The target is a cytoplasmic protein from unclassified Bacillota.

Target sequence: MRVAVSVFDLHIPGVTSLKGKRKVIKSLIHRLRNRFNLSVSEIGYQDLWQRAELGMAVVCYNGAGTDSILEQIFTFIEAENGIEIIATRSEHY

Starting minibinder sequence: SKEARIKELRKKIKRYSRAAFHLEQRLQELAGSGDEEFKARIKETIRIYRRLKKKAVAELEALQ

The predicted pose of the binder on its target:
Amino acid sequence: MRVAVSVFDLHIPGVTSLKGKRKVIKSLIHRLRNRFNLSVSEIGYQDLWQRAELGMAVVCYNGAGTDSILEQIFTFIEAENGIEIIATRSEHY
Amino acid sequence: SKEARIKELRKKIKRYSRAAFHLEQRLQELAGSGDEEFKARIKETIRIYRRLKKKAVAELEALQ
């Protein structure tokens, strides 16, 4: 059994308020939870309009499974209109 | 269909290439800054985009 922890640093250039950012991030988190068996929360930049940091954890049978799921998550977020991935970091346990 | 997949792959390749290019520019803009951890995270993200592009190119070539 392997656990991957990943952090995504996101830019949301089209947002003009904290309320607007929260709607975008809440929607993304909801869709991530529906598509993937993961834990996810906004963990940074809560007070910035166009920035968010998402932390997530995913469990898989082995390291190849965690790498595959992390790539699927990356492509899911990357495909999201109006969201840019600035930086990411993953750790495996 | 095969034609729909080819179109999707070409769109992905273009999008990944552009994303990597923009991050490379951002990394250059930070060249004088001391935030090495943030730079390392950007570098990792560029590597991911390049890997995704390489996979999409390989799949596209297999379909043609």
């Amino acid at each position: 059994m392997r656990v991957a922890v990943s952090v995504f640093d996101l830019h949301i250039p089209g947002v003009t308020s904290l309320k607007g950012k929260r709607k975008v991030i809440k929607s993304l988190i909801h869709r991530l939870r529906n598509r993937f068996n993961l834990s996810v929360s906004e963990i940074g930049y809560q007070d910035l309009w166009q920035r968010a940091e998402l932390g997530m954890a995913v469990v898989c049978y082995n390291g190849a499974g965690t790498d595959s799921i992390l790539e699927q998550i990356f492509t899911f977020i990357e495909a999201e209109n109006g969201i840019e991935i600035i930086a990411t970091r993953s750790e495996h346990y | 269909s095969k034609e729909a997949r080819i179109k999707e792959l070409r769109k992905k390749i273009k999008r990944y290439s552009r994303a990597a290019f923009h991050l490379e520019q951002r990394l250059q803009e930070l060249a004088g800054s001391g935030d090495e951890e943030f730079k390392a995270r950007i570098k990792e993200t560029i590597r991911i985009y390049r890997r995704l592009k390489k996979k999409a190119v390989a799949e596209l070539e297999a379909l043609q």

All structures and binding effects described here are computed predictions, and none has been measured in an experiment.

## Positions 38 and 48

What happens when the binder takes Phe38Tyr and Ile48His together?

The variant ranks far lower than the starting design, which remains the parent. In the parent's second helix, Phe38 rests on the target's Ile86 and Ala87, and Ile48 on its Phe74. The variant has no reliable bound structure. Both mutations add polarity at hydrophobic contacts, so either could be responsible.

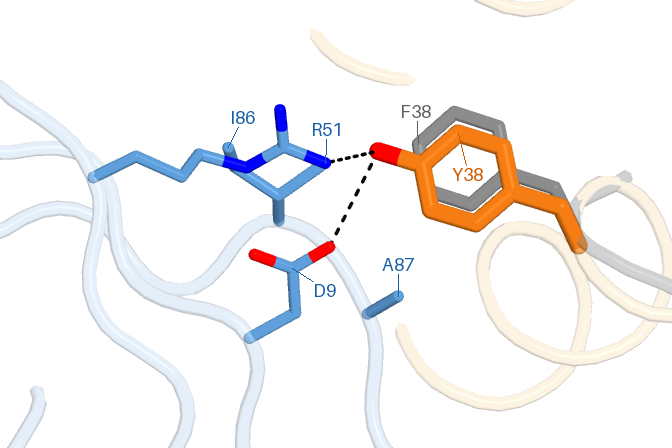
Phe38Tyr, with the old side chain in gray, the new one in orange, and target residues Asp9, Arg51, Ile86 and Ala87 in blue. In every panel, a dashed line is a polar contact in that particular model; the discussion ignores those that don't recur across predictions.

## Tyrosine at 15

How does Arg15Tyr, in the binder's first helix, fare?

Predicted binding is greatly reduced. Arg15 lies against the target's Glu78 and forms a salt bridge with it. A neutral tyrosine cannot supply that charge pairing, which may be why the variant cannot be placed on the target with confidence.

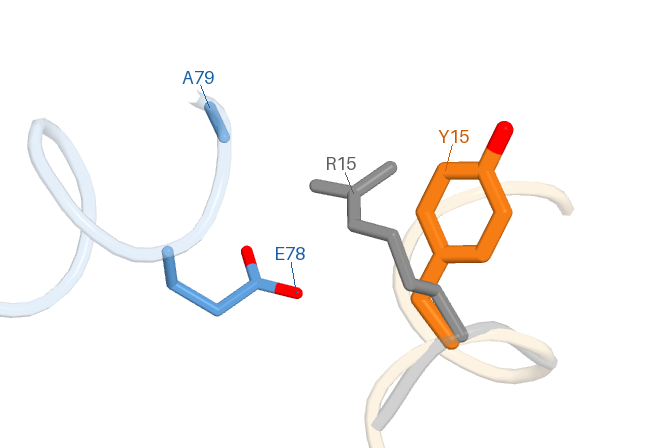
Arg15Tyr overlaid on the parent's pose, beside target Glu78 and Ala79.

## Positions 15 and 52

What comes of pairing Arg15Lys with Leu52Ile?

This is a much poorer predicted binder, with an uncertain pose. Lysine keeps the charge that pairs with target Glu78, but has less reach. Isoleucine stays hydrophobic where Leu52 meets target Glu71, Phe74 and Thr75, but branches closer to the backbone. Shape therefore seems to matter at one or both positions.

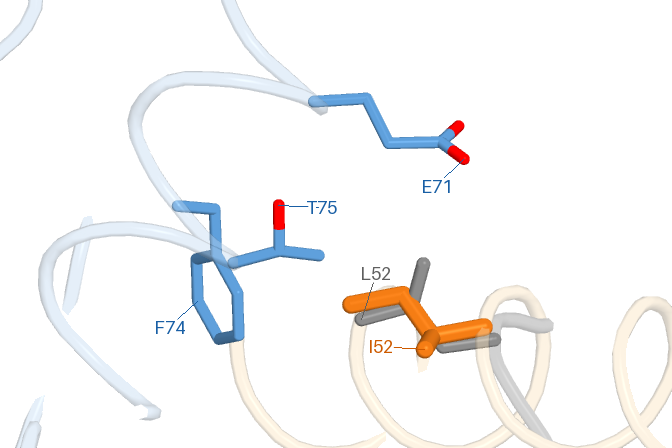
Leu52Ile overlaid on the parent's pose, with target Glu71, Phe74 and Thr75.

## Positions 41 and 48

How do Arg41Leu and Ile48Ala affect the design?

Together they are predicted to impair binding severely, and no dependable complex emerges. The parent's Arg41 forms a salt bridge with target Glu53 and lies along Ala87 and Arg89. Leucine cannot make that bridge, while alanine at 48 offers little to cover target Phe74. Either loss could explain the result.

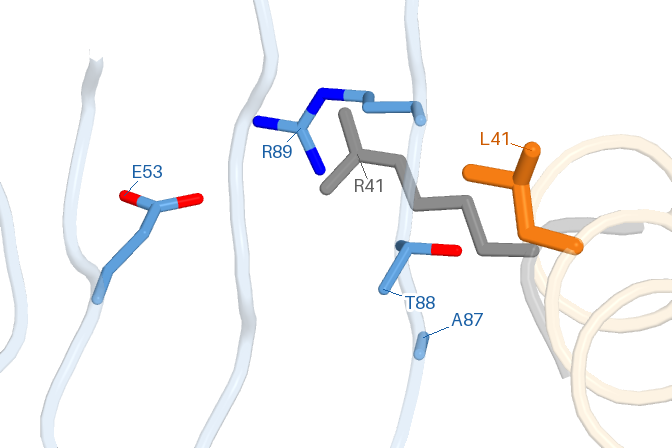
Arg41Leu among target Glu53, Ala87, Thr88 and Arg89.

## Positions 44 and 52

Where does a variant with Glu44Ile and Leu52Pro rank?

It ranks far worse than the parent, and its placement is unresolved. Glu44 only grazes target Thr88, whereas Leu52 sits against Glu71, Phe74 and Thr75 on the target's helix. Proline lacks the backbone hydrogen a helix needs, making it the likelier cause, though it is not tested alone.

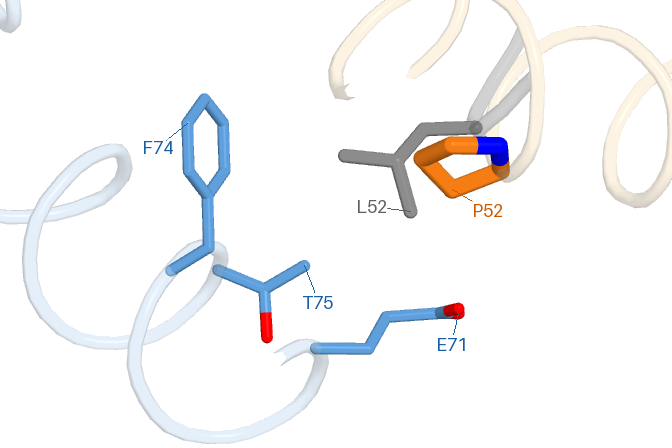
Leu52Pro superimposed on the parent's pose, near target Glu71, Phe74 and Thr75.

## Histidine at 15

What does Arg15His do on its own?

It sharply reduces predicted binding and leaves no trustworthy pose. Histidine is shorter than arginine and mostly uncharged at neutral pH. As with tyrosine, the probable cost is the salt bridge to target Glu78.

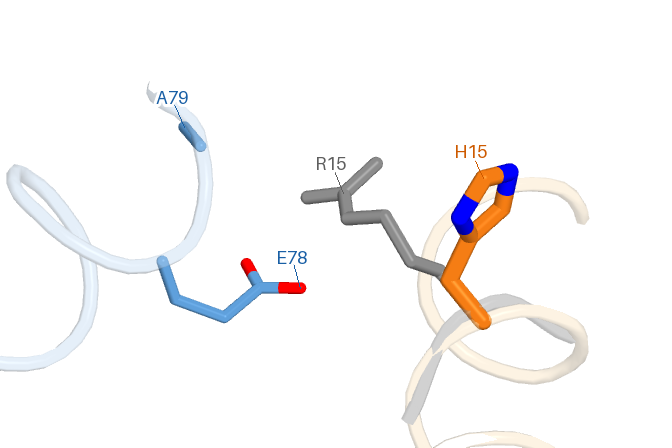
Arg15His superimposed on the parent's pose, near target Glu78 and Ala79.

## Positions 38 and 44

What happens with Phe38Trp and Glu44His?

The variant ranks higher and becomes the parent. The larger ring at 38 keeps target Ala87 and trades Ile86 for Asp9, while His44 settles against target Thr88, which glutamate only brushed. Elsewhere, binder Arg26 loses contact with target Ile86, and binder Arg41 with target Ala87. Fuller coverage of the target's strands may outweigh these losses, but this variant cannot divide the credit between its mutations.

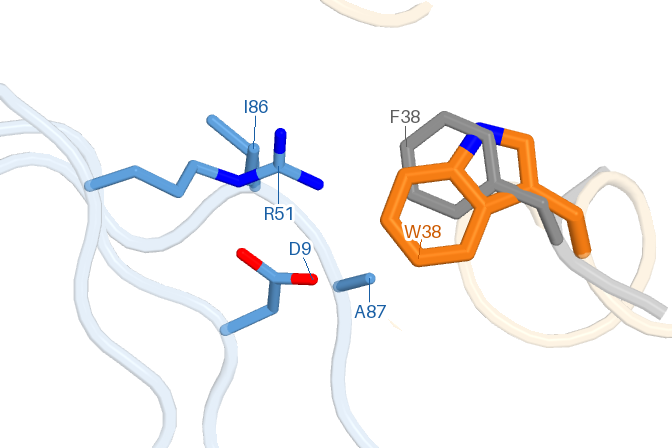
Phe38Trp beside target Asp9, Arg51, Ile86 and Ala87.

## Positions 16 and 52

How does this parent respond to Tyr16Asp and Leu52Arg?

Predicted binding is greatly reduced, with no clear bound arrangement. Tyr16 leans on target Glu78, so aspartate would bring like charges together. Arginine at 52 would put a charge where leucine covers target Phe74 and Thr75. Both are plausible penalties.

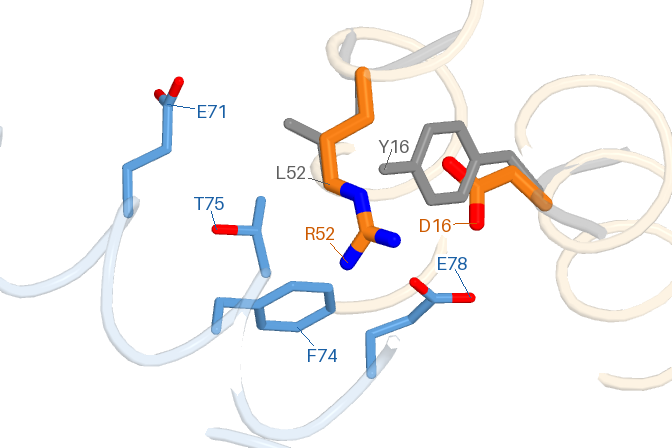
Leu52Arg and Tyr16Asp overlaid on the parent's pose, with target Glu71, Phe74, Thr75 and Glu78.

## Lysine at 22

What is the effect of His22Lys?

The variant is a better predicted binder, and Lys22 is carried forward. His22, in the first helix, has no consistent partner on the target. Lysine is longer and positively charged, and it forms a salt bridge with Glu84 on a target strand. The gain probably comes from adding this pairing without giving up another.

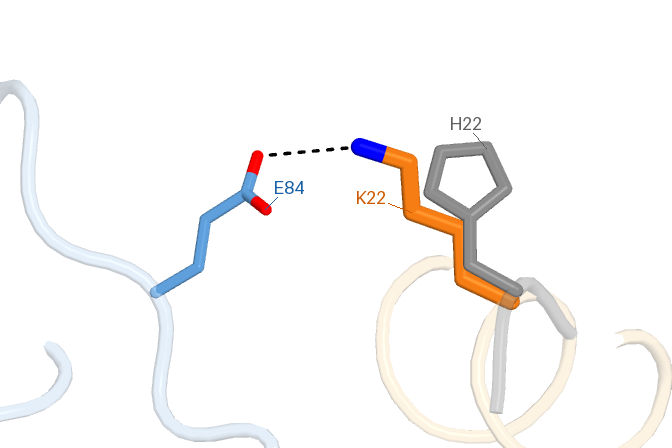
His22Lys next to target Glu84.

## Positions 15 and 41

How do Arg15Asn and Arg41Met fare together?

The pair ranks far lower. Asn15 loses both the packing and the salt bridge with target Glu78. Met41 removes a positive charge near target Arg89 and extends its packing to Ala87 and Thr88, while binder Thr45 gains contact with target Ala87 but loses a hydrogen bond to Thr88. The earlier single mutations at 15 point toward the loss of Arg15, although Met41 may contribute.

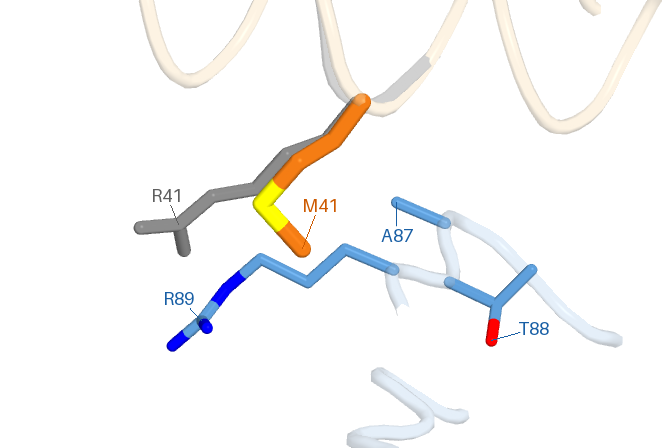
Arg41Met with target Ala87, Thr88 and Arg89.

## Positions 41 and 49

What follows from Arg41Glu with Tyr49Ala?

These mutations are predicted to impair binding strongly. Glu41 turns the like-charge approach to target Arg89 into a salt bridge, but Ala49 keeps only target Phe74 and no longer reaches Glu78. Binder Arg15 and Tyr16 also stop packing against Glu78, gaining contacts with target Ala79 and Thr75 respectively, and binder Leu52 leaves Thr75. Disruption along the target's helix may cost more than the new bridge returns.

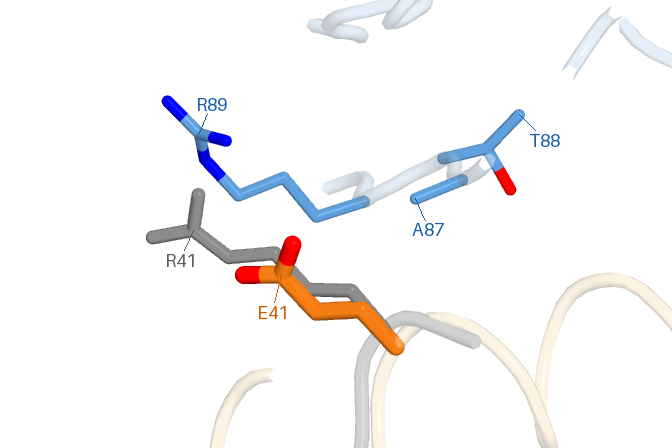
Arg41Glu with target Ala87, Thr88 and Arg89.

## Lysine at 42

Where does Ile42Lys rank?

It ranks far worse, and the binder has no convincing position on the target. Ile42 only skims target Ile86 and Ala87, so lost contacts explain little. A charge may be poorly tolerated beside those nonpolar residues, or it may disturb the binder's own packing.

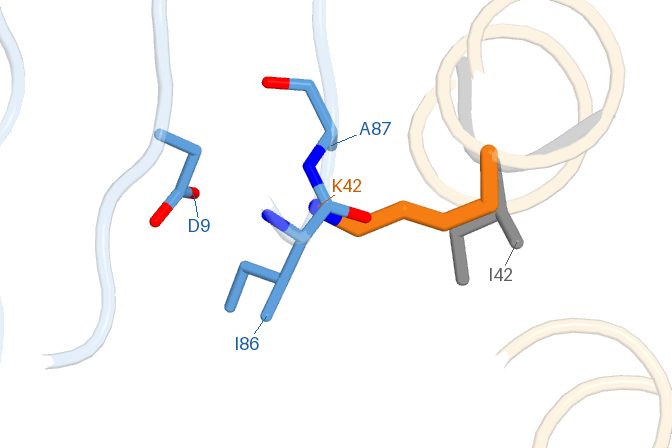
Ile42Lys superimposed on the parent's pose, near target Asp9, Ile86 and Ala87.

## Glutamate at 44

What happens when His44Glu restores the starting residue?

Predicted binding is reduced. Glutamate gives up histidine's packing against target Thr88, instead touching Arg89 and hydrogen bonding to the backbone of Ser90. Binder Thr45 picks up target Ala87 but loses a hydrogen bond to Thr88. This reversal suggests that His44 contributed to the earlier gain alongside Trp38, perhaps by supporting the contacts around Thr88.

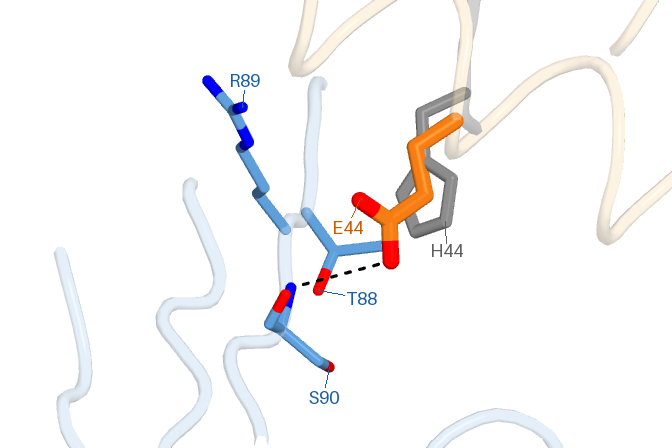
His44Glu beside target Thr88, Arg89 and Ser90.

## Aspartate at 51

How does the binder fare with Arg51Asp?

It becomes a much poorer predicted binder. Its Arg51, in the second helix, forms a salt bridge with target Glu71, whereas aspartate finds no lasting contact. A short, negative side chain removes that attraction and may also repel the glutamate.

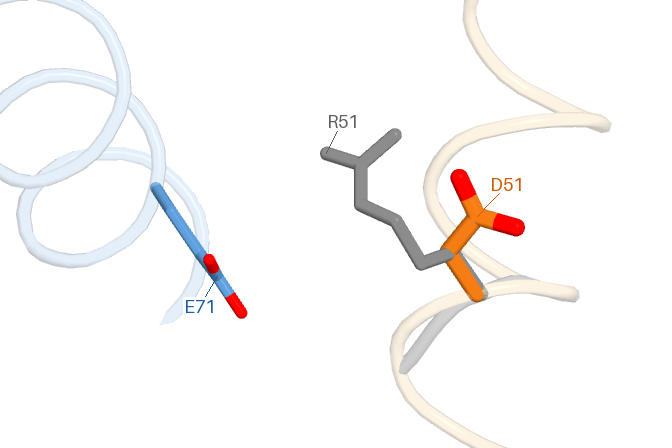
Binder mutation Arg51Asp near target Glu71.

## Positions 45 and 49

What do Thr45Tyr and Tyr49Asp do in combination?

They greatly reduce predicted binding, and the complex cannot be modelled reliably. Thr45 touches target Phe74 and hydrogen bonds to Thr88, including its backbone, in a space that may be too tight for tyrosine. Asp49 would replace a ring lying on target Phe74 and Glu78 with a negative charge. The two effects cannot be separated here.

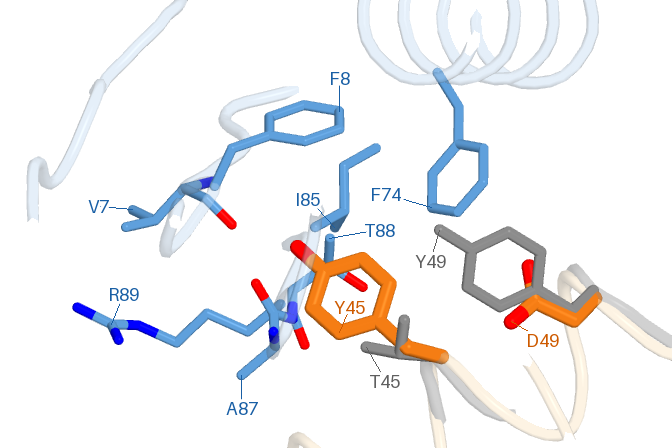
Thr45Tyr and Tyr49Asp overlaid on the parent's pose, with target residues including Phe74, Ile85, Ala87 and Thr88.

## Positions 26 and 51

What comes of combining Arg26Tyr with Arg51His?

Predicted binding is improved, and both mutations pass into the parent. Tyr26 lies against target Ile86, as arginine does in the preceding parent, and its ring may suit that nonpolar side chain better. His51 keeps hold of target Glu71 through a hydrogen bond in place of the salt bridge. Binder Arg41 also gains salt bridges to target Asp9 and Glu53 and contact with Ala87, so the benefit may be partly indirect. Neither mutation can be credited alone.

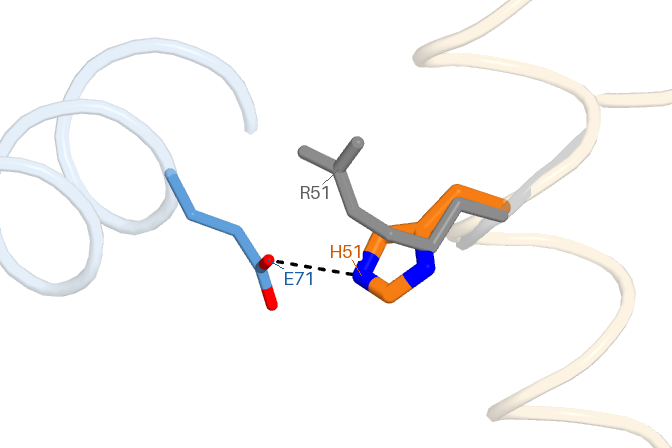
Binder mutation Arg51His near target Glu71.

## Phenylalanine at 52

How does Leu52Phe compare with this parent?

It ranks far lower. Phenylalanine meets the same target residues as leucine: Glu71, Phe74 and Thr75. Farther along the helix, however, binder Arg41 and His44 lose their packing against target Thr88, and Arg41 loses its backbone hydrogen bond there. The bulkier ring may shift the helix away from the target's strand.

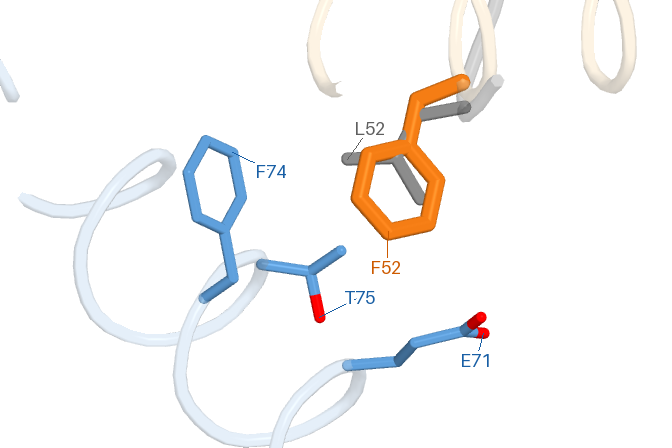
Leu52Phe among target Glu71, Phe74 and Thr75.

## Positions 41 and 44

What is the effect of Arg41Lys with His44Asn?

The variant is a poorer predicted binder. Lys41 stays beside the like-charged target Arg89, but lacks arginine's salt bridges to Asp9 and Glu53 and its contacts with Ala87 and Thr88. Asn44 exchanges packing on target Thr88 for a hydrogen bond to its backbone, while binder Thr45 loses a hydrogen bond to Thr88 and gains contact with Ile86. Arginine's longer reach and forked tip probably matter, though Asn44 may share the cost.

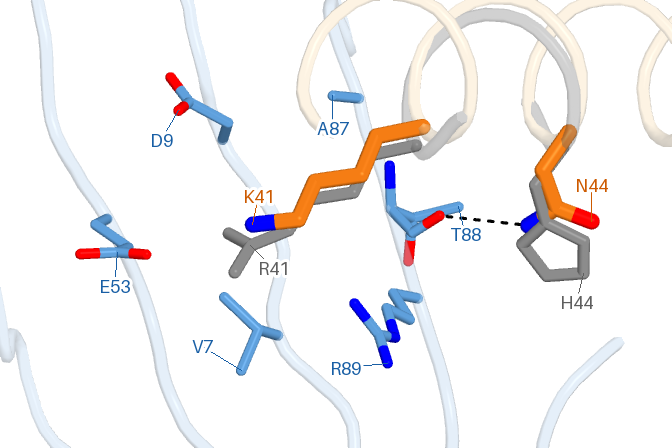
Arg41Lys and His44Asn with target residues including Asp9, Glu53, Thr88 and Arg89.

## Positions 38 and 49

Where do Trp38Met and Tyr49Lys leave the design?

It ranks far worse than the parent. Trp38 covers target Asp9, Ile86 and Ala87 in the parent, whereas methionine makes only glancing contacts. Lys49 keeps target Phe74, forms a salt bridge with Glu78 and hydrogen bonds to the backbone of Ile85. Yet binder Arg15 loses its own bridge to Glu78, and binder Arg41 loses those to target Asp9 and Glu53. The new interactions appear not to repay these losses.

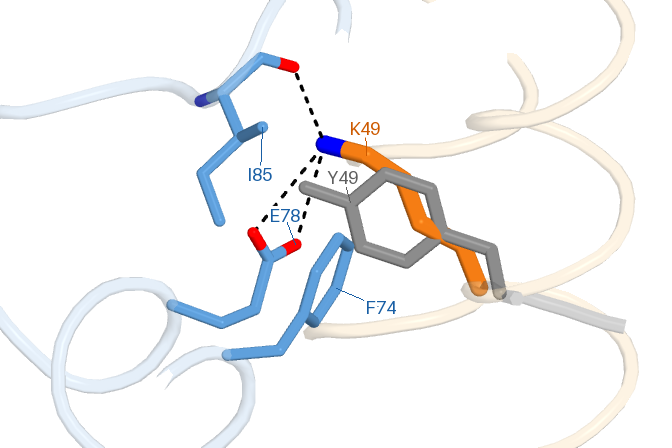
Tyr49Lys beside target Phe74, Glu78 and Ile85.

## The resulting design

The best design carries His22Lys, Arg26Tyr, Phe38Trp, Glu44His and Arg51His. It ranks far higher than the starting design, and its interface is predicted with confidence.

Final sequence: SKEARIKELRKKIKRYSRAAFKLEQYLQELAGSGDEEWKARIKHTIRIYRHLKKKAVAELEALQ

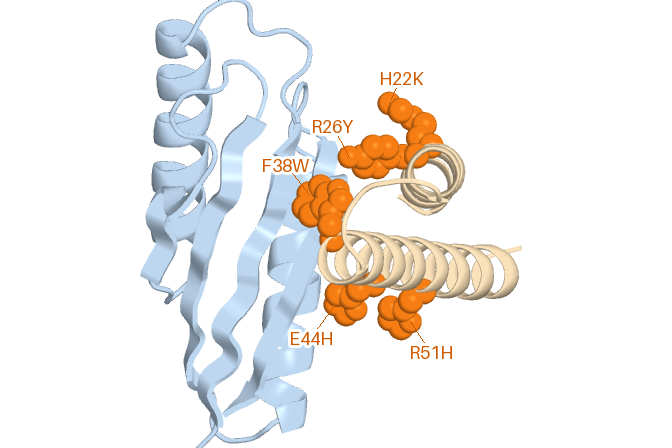
The whole final complex, with the target in pale blue, the binder in pale orange and the side chains that differ from the start as orange spheres.

## What does this target want from a binder?

Against the target's helix, the predictions favor a hydrophobic patch bordered by partners for its glutamates. Binder Thr45, Ile48, Tyr49 and Leu52 gather around target Phe74. Binder Arg15 pairs with target Glu78, flanked by the rings of Tyr16 and Tyr49, while target Glu71 takes a hydrogen bond from binder His51 and a salt bridge from Lys55.

Along the target's strands, they favor lysine at 22 for Glu84 and arginine at 41 for Asp9 and Glu53. The nonpolar surfaces of binder Leu23, Tyr26 and Trp38 cover target Ile86, and binder His44 and the small, hydrogen-bonding Thr45 engage target Thr88. Support is most direct for Arg15, Lys22, Ile42, His44 and Leu52, each compared through single mutations.

The predictions argue against replacing Arg15, putting lysine at 42 or an acidic residue at 44 or 51, and enlarging Leu52 to phenylalanine. Paired mutations also suggest caution about shrinking the side chains around target Phe74 or making them more polar. A new salt bridge is favored when the existing contacts survive, but not in the variants that give up established ones.